# An antibody Fv against a BrnT family toxin from Jiella

The target, a BrnT family toxin from Jiella: MTFDWDEGKRRWLIDDRKIDFEDMKALFDGRPRLSYSYPRDGEDRTVSLGEINGRLFAVVWMWRGTTLWMITARRAWKREERHYLDMVERH

The starting Fv: VH: EVQLVESGPALVKPTQTLTLTCSFSGFSLSTSTLDISWIRQPPGKALEWLALIDVNGGNIYITYSSSLKTRLTISKDTSKSQVVLTMTNMDPVDTATYYCARLRFYLNLDAPGFDLWGRGTLVTVSS VL: QPVLTQPPSASGTPGQRVTISCSGSSSDFGRLIVSWYQQVPGTAPKLLIYGNNNRHSGVPDRFSGSKSATSASLAISGLQSEDEADYYCAATDGSDPDTTVFGGGTKLTVL

Predicted starting complex, target first:
């Protein structure tokens, strides 16, 4: 799987949120993941939630050809944590 | 076309319970989230956020204003495309225009905004 | 829960640039995500700016938002008479956007 992003956005995320897109690749390594779509002006974006080092993160991404293009990343919201825990606890 | 419409009584007496309904139409149920808030505005005063409900979530997720949470109940009736707000023990200070509004999450920026508002409904609590 | 402070009023003449400030009472303002709303008297609010500095669809380019660690601003360039309205900032915690706080509002008069 090929990943890419805007390097300026990556720099901002490292400086402002202490999140590196490089580290977010782990969300797509086969670990438990909850994904949902949120339409934006006719464009589909995917939000993927997963646990990295005991913390729950959200990555917003889209396909660019066969490349998973990371748009932004953040800590998961309380609502998203609830949904993720509900998914994991049912199994 | 997406629309929100508030309905409920124009006048209530002190101590009565207010019930307001937000009816929504034109929504695609294919969206992964749909969030509705209630927001009020006393005449000539600022907007005040009251509550949020996740309409499309598999599990109900609800948050209330901390100052009013003991008086508020919000629920949904997905079969009628409605959200219902109940507020107990009404007082003249609760006289306000009550709005329902859609909270949209902008995926590029992971930022919420109220991008769609009903026209509002004025509720007067008699003195 | 943060308190958002706005000047109660602002004014300008047609063609001028006006800014409306929004500041928080806590040192955590940098973590907040700000949105801005316009309310013409007798109507519902409408979204102008989300995510600190992004214009909502259909909002003219003369509206812009900015944010620092301590405050946020709405700027209106090329002021027009139709811009006379109340303007509200709103904030959410970027880690928990379930709740929203509105500022006290700014009445903009176009002279």
């Amino acid at each position: 799987m090929t990943f890419d992003w805007d390097e300026g956005k990556r720099r901002w995320l490292i400086d402002d949120r202490k999140i590196d897109f490089e580290d977010m690749k782990a969300l797509f390594d086969g670990r438990p993941r909850l994904s949902y779509s949120y339409p934006r002006d006719g464009e589909d974006r995917t939000v993927s939630l997963g646990e990295i080092n005991g913390r729950l993160f959200a990555v917003v991404w889209m396909w660019r050809g066969t490349t998973l293009w990371m748009i932004t990343a953040r800590r998961a919201w309380k609502r998203e944590e609830r949904h993720y825990l509900d998914m994991v606890e049912r199994h | 076309e997406v629309q929100l419409v508030e309905s409920g009584p124009a006048l209530v007496k002190p101590t009565q319970t207010l019930t307001l309904t937000c009816s929504f139409s034109g929504f695609s149920l294919s969206t992964s989230t749909l969030d509705i808030s209630w927001i009020r505005q006393p005449p000539g005063k600022a907007l005040e956020w009251l509550a949020l409900i996740d309409v499309n979530g598999g599990n109900i997720y609800i948050t209330y204003s901390s100052s009013l949470k003991t008086r508020l109940t919000i629920s949904k009736d997905t079969s009628k495309s409605q959200v219902v707000l109940t507020m107990t023990n009404m007082d003249p200070v609760d006289t306000a225009t009550y709005y329902c509004a859609r909270l949209r999450f902008y995926l590029n920026l992971d930022a919420p905004g109220f991008d769609l508002w009903g026209r509002g409904t004025l509720v007067t609590v008699s003195s | 829960q943060p308190v958002l402070t706005q000047p109660p009023s602002a004014s300008g003449t047609p063609g001028q640039r006006v800014t409306i400030s929004c500041s928080g009472s806590s040192s955590d303002f940098g973590r907040l995500i700000v949105s801005w709303y316009q309310q013409v008297p007798g109507t519902a609010p409408k979204l102008l700016i989300y995510g600190n500095n992004n214009r909502h669809s259909g909002v003219p380019d003369r509206f812009s938002g900015s944010k620092s660690a301590t405050s946020a601003s709405l700027a209106i360039s090329g002021l027009q008479s139709e811009d006379e309205a109340d303007y509200y900032c709103a904030a959410t915690d970027g880690s928990d956007p379930d709740t929203t706080v509105f500022g006290g509002g700014t009445k903009l008069t176009v002279l």

The site in question spanned strands bearing Tyr36, Ser37, Tyr38, Arg40, Arg45, Val47, Val60, Ile71, Thr72 and Arg74, a loop bearing Trp77, and helices bearing Arg17, Lys78, Arg79, Glu80, Arg82, His83, Asp86 and Arg90.

All structures and changes in binding were computed, and none was measured. Binder residues are marked heavy or light, and unmarked residues belong to the target. Numbering runs sequentially along each chain, without an antibody scheme. Each trial altered the best design so far, called the reference.

## Around the heavy loops and CDR-L3

In trial 1, heavy S32A/Y61L/L103I brought a predicted loss in affinity relative to the starting Fv. Neither design could be placed reliably on the target, so no contact explained the loss.

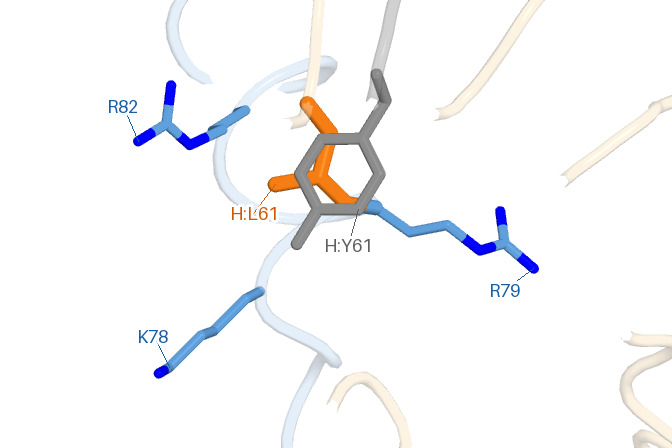
Heavy Y61L is shown with the old side chain in gray, the new in orange, and target Lys78, Arg79 and Arg82 in blue. Here and below, any dashes link polar atoms that lie close in one sampled model; only those that persist from model to model count as bonds in the text.

Under heavy N59G, in trial 2, predicted binding was preserved. Removing this amide from CDR-H2 left the binding mode unresolved, and the swap was not kept.

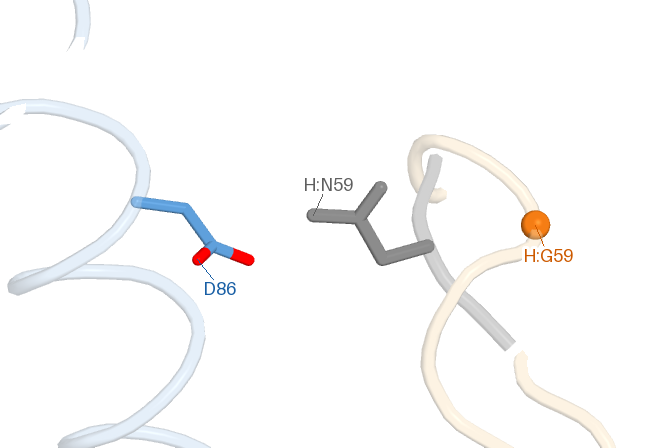
Heavy N59G is shown with target Asp86.

Trial 3 joined heavy Y61N/D110E to light P97G, and the variant was predicted to bind less strongly than the reference. It gave up an aromatic ring, lengthened an acid and removed a rigid proline, but without a dependable pose the cause was unclear.

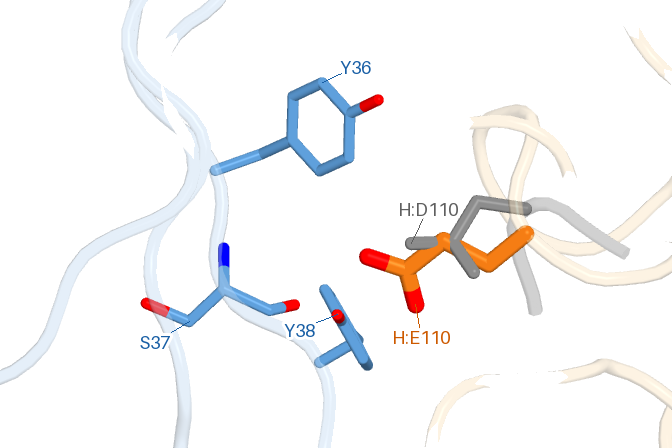
Heavy D110E appears with target Tyr36, Ser37 and Tyr38, the old binder overlaid on the new pose.

After heavy T31I/D110N and light G94R, in trial 4, computed affinity fell below that of the reference. Removing an acid and adding an arginine might have suited this basic site poorly, although the pose was uncertain and no swap was tested alone.

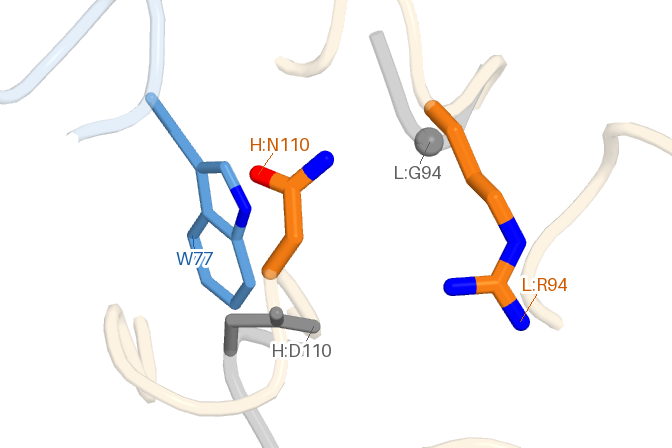
Heavy D110N and light G94R are shown with target Trp77.

With heavy Y61W, in trial 5, modelled binding was about unchanged. The larger aromatic ring did not settle the Fv's placement, and the starting design remained the reference.

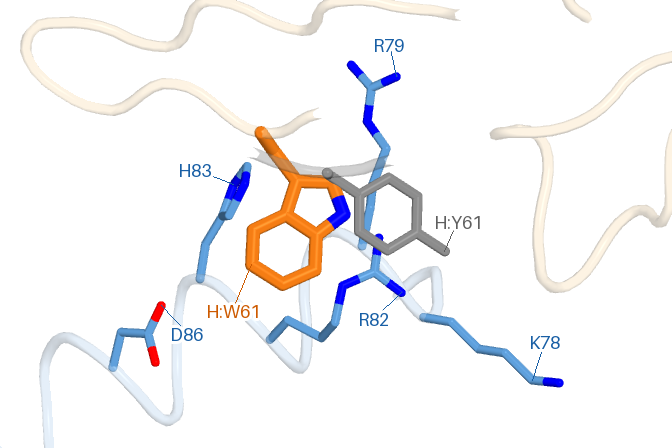
Heavy Y61W is shown with target Lys78, Arg79, Arg82, His83 and Asp86.

## CDR-H3 and the target's arginines

The trial 6 variant, heavy G58S/N108E with light S95T, was predicted to bind more strongly and became the reference. The Fv now took a well-defined position. Heavy Glu108, longer than the neutral asparagine it replaced, formed salt bridges with Arg40 and Arg45 and lay against Ile71. Heavy Ser58 made no lasting contact, and light Thr95 only grazed Trp77. Charge pairing was a plausible reason for the gain, but the three swaps were never separated.

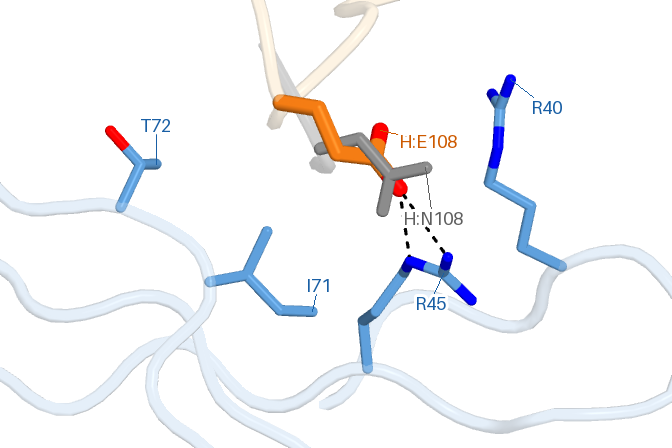
Heavy N108E is shown with target Arg40, Arg45, Ile71 and Thr72.

In trial 7, heavy F105R lowered predicted affinity. Heavy Phe105 had rested against Trp77 and Arg79, with a backbone hydrogen bond to Tyr38. The arginine touched Tyr38 and Trp77 but brought its positive charge close to Arg79, which lost its salt bridge to heavy Asp35 and paired with light Asp98. Repulsion probably disturbed this part of the interface.

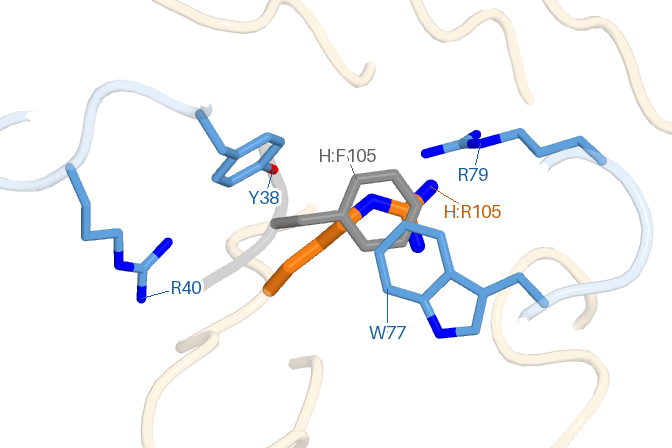
Heavy F105R is shown with target Tyr38, Arg40, Trp77 and Arg79.

## CDR-H2 near Tyr36 and His83

Under heavy N56L, in trial 8, predicted binding improved, and the swap was carried forward. The asparagine had found no steady partner, whereas leucine packed against both Tyr36 and His83. A nonpolar side chain apparently suited these two rings, linking strand to helix. Elsewhere, heavy Thr31 gained backbone hydrogen bonding with Ser37, and heavy Leu107 reached Val47.

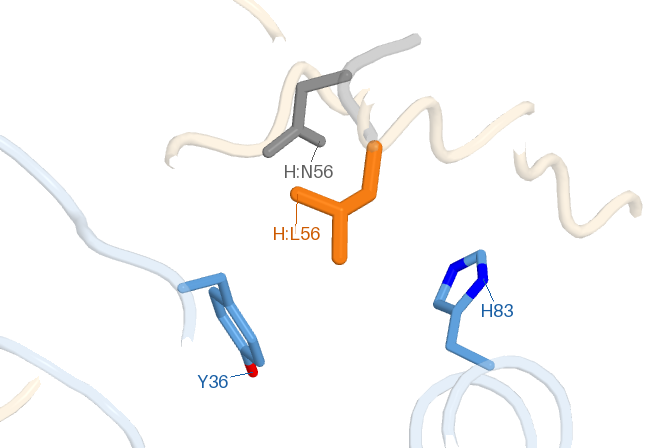
Heavy N56L appears with target Tyr36 and His83, the old binder overlaid on the new pose.

The heavy L56V/Y106H variant of trial 9 was expected to bind less strongly than the reference. The shorter valine kept His83 but no longer reached Tyr36, while heavy residue 106 merely brushed Arg40 as either tyrosine or histidine. Heavy Tyr61 also changed partners, and heavy Arg104 left Arg40. Lost reach at heavy position 56 was a reasonable explanation, though the paired swaps left it unproven.

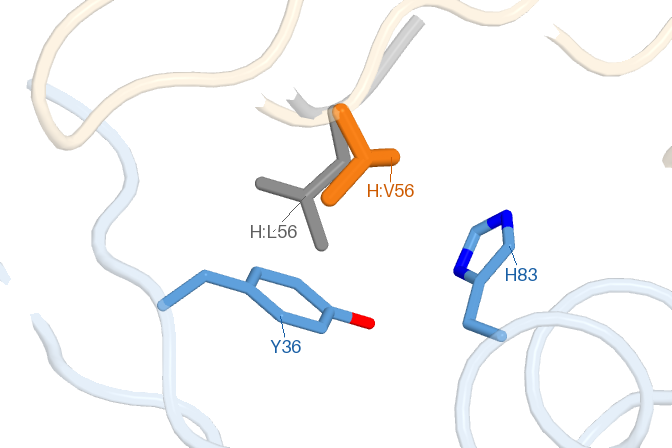
Heavy L56V is shown with target Tyr36 and His83.

## The heavy loops from Ser37 to Arg79

After heavy F105R/D110G, in trial 10, the Fv showed a large predicted loss in affinity and could no longer be placed with confidence. In the reference, heavy Phe105 had lain against Tyr38, Trp77 and Arg79, and heavy Asp110 had formed salt bridges with Arg17 and Arg74. The variant removed both ring and acid while adding positive charge, presumably weakening two anchors at once.

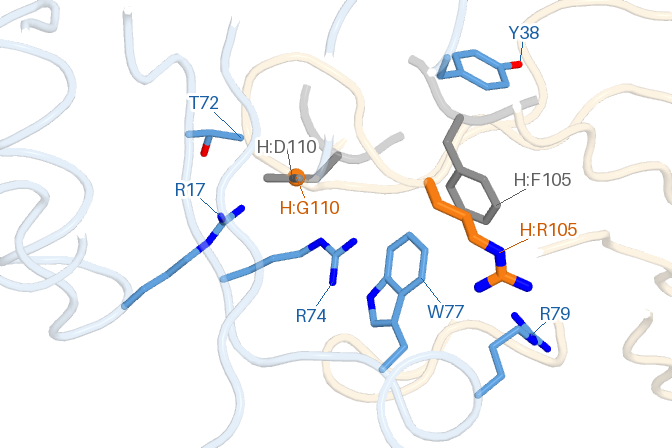
Heavy F105R/D110G is shown with target Arg17, Tyr38, Thr72, Arg74, Trp77 and Arg79.

With heavy F105L, in trial 11, modelled binding was impaired. Leucine retained Tyr38 and Trp77 and added a backbone hydrogen bond to Tyr38, but lacked the ring's contact with Arg79. Heavy Tyr61 also moved from Lys78 and Arg79 toward Arg82 and His83. Thinner packing around Arg79 may have been the cost in this setting.

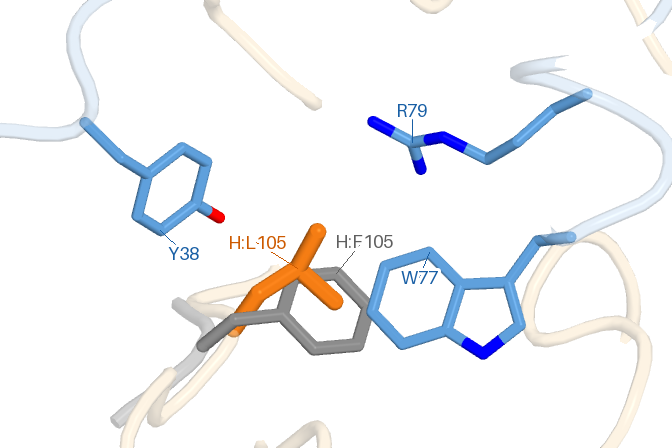
Heavy F105L is shown with target Tyr38, Trp77 and Arg79.

In trial 12, the heavy S32N variant was predicted to bind more weakly than the reference. The small CDR-H1 serine had sat against Ser37, whereas asparagine met Tyr36, and the main chains of heavy Thr31 and target Ser37 lost their hydrogen bond. The extra bulk probably disturbed the loop's fit along the strand.

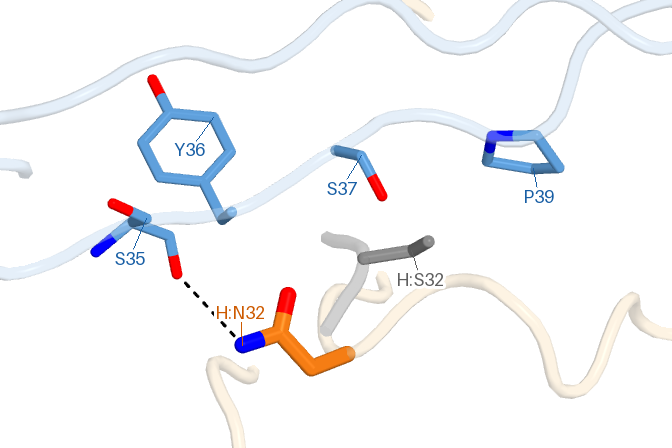
Heavy S32N is shown with target Ser35, Tyr36, Ser37 and Pro39.

Trial 13 repeated heavy F105R, now alongside heavy Leu56, and computed affinity again fell. The arginine kept contact with Arg79 but lost Tyr38 and Trp77, and the whole Fv shifted. Its charge lay near both Arg79 and Arg82, consistent with the repulsion inferred earlier. The trial 8 design remained the reference.

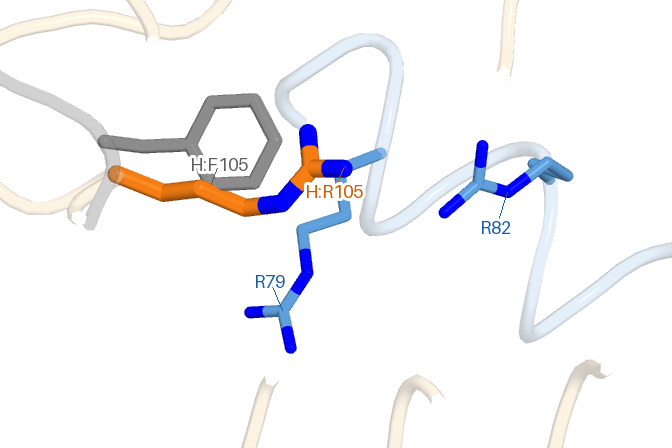
Heavy F105R appears with target Arg79 and Arg82, the old binder overlaid on the new pose.

## CDR-H3 and CDR-L3 around Trp77

Under heavy L107Y, in trial 14, predicted binding improved, giving a new reference. Leucine had contacted Tyr38, Val47 and Val60. Tyrosine kept the first two and exchanged Val60 for Trp77, suggesting that a broad ring better matched this partly aromatic surface. Heavy Tyr61 meanwhile left Lys78, settled against His83 and Asp86, and formed a hydrogen bond with the latter.

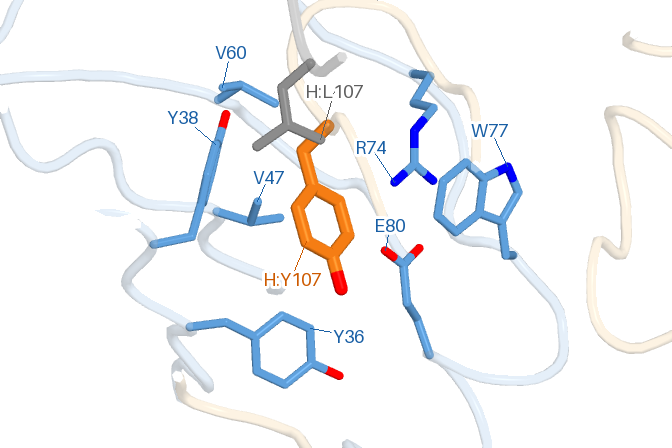
Heavy L107Y is shown with target Tyr36, Tyr38, Val47, Val60, Arg74, Trp77 and Glu80.

Trial 15 returned to heavy F105L, and the variant was expected to bind about as strongly as the reference, which stayed in place. This time leucine held the same partners as phenylalanine, Trp77 and Arg79, while light Pro97 and light Asp98 closed against Arg79. With heavy Tyr107 present, Arg79 stayed covered, which may explain why a previously costly swap was tolerated.

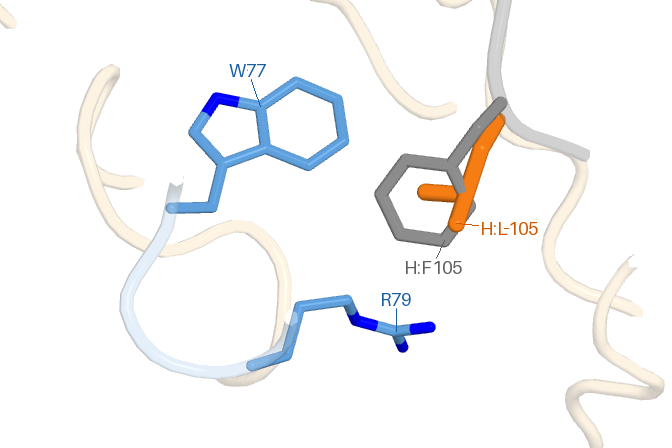
Heavy F105L is shown with target Trp77 and Arg79.

After heavy F105L with light G94E, in trial 16, the Fv showed a predicted gain in affinity, and both swaps were kept. Heavy Leu105 again touched Trp77 and Arg79. Since that swap alone had been neutral, the gain pointed to light G94E, at least in its company. Light Glu94 kept glycine's backbone hydrogen bond to Trp77 and formed no salt bridge, so its own contacts did not explain the result. Neighbouring light Thr95 gained a main-chain hydrogen bond with Lys78, so a steadier loop may have helped, as may added negative charge near a basic helix.

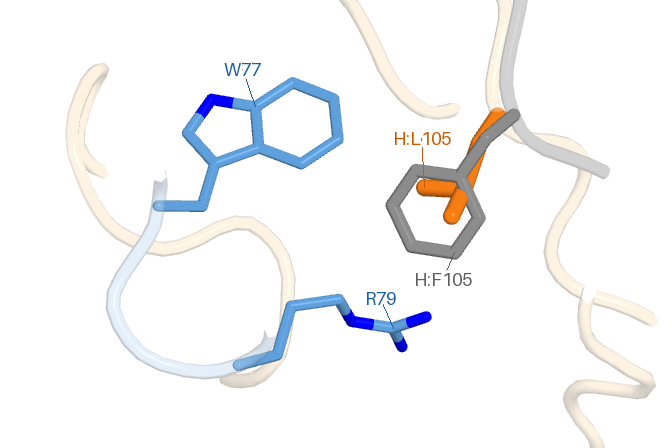
Heavy F105L, from the paired swap, is shown with target Trp77 and Arg79.

## The whole interface

The trial 16 design was the best overall, with a confidently modelled interface and predicted binding far better than at the start. It carried heavy N56L/G58S/F105L/L107Y/N108E and light G94E/S95T.

Its sequence: VH: EVQLVESGPALVKPTQTLTLTCSFSGFSLSTSTLDISWIRQPPGKALEWLALIDVLGSNIYITYSSSLKTRLTISKDTSKSQVVLTMTNMDPVDTATYYCARLRLYYELDAPGFDLWGRGTLVTVSS VL: QPVLTQPPSASGTPGQRVTISCSGSSSDFGRLIVSWYQQVPGTAPKLLIYGNNNRHSGVPDRFSGSKSATSASLAISGLQSEDEADYYCAATDETDPDTTVFGGGTKLTVL

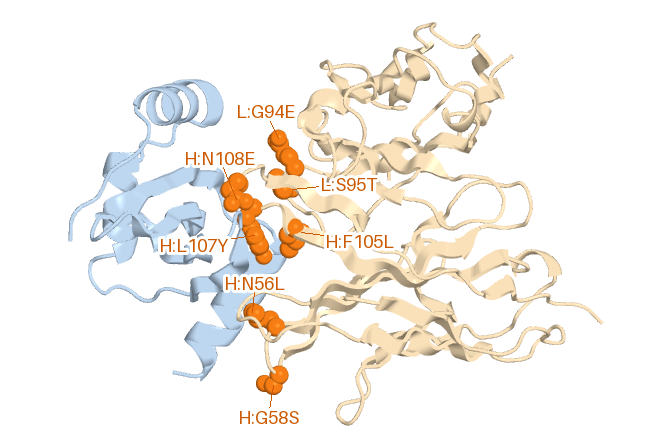
The final complex is shown with the target in pale blue, the binder in pale orange, and side chains that differ from the start as orange spheres.

The predictions favored acids facing the target's arginines. Heavy Glu108 paired with Arg40 and Arg45, heavy Asp110 with Arg17 and Arg74, heavy Asp35 and heavy Asp54 with Arg79, and light Asp98 with Arg79 and Arg82. Glutamate was also favored at light position 94, without a direct charged partner.

Between these charges, the predictions favored nonpolar and aromatic packing: a leucine at heavy 56 long enough to span Tyr36 and His83, a tyrosine at heavy 107 against Tyr36, Tyr38, Val47 and Trp77, and phenylalanine at heavy 105, or leucine once heavy Tyr107 was present. Heavy Tyr61 lay along the helix at Arg82, His83 and Asp86. The clearest things to avoid were a positive charge at heavy 105 and the bulkier asparagine at heavy 32. Shortening heavy Leu56 or replacing heavy Asp110 also accompanied weaker predicted binding, though each was tried only alongside other swaps.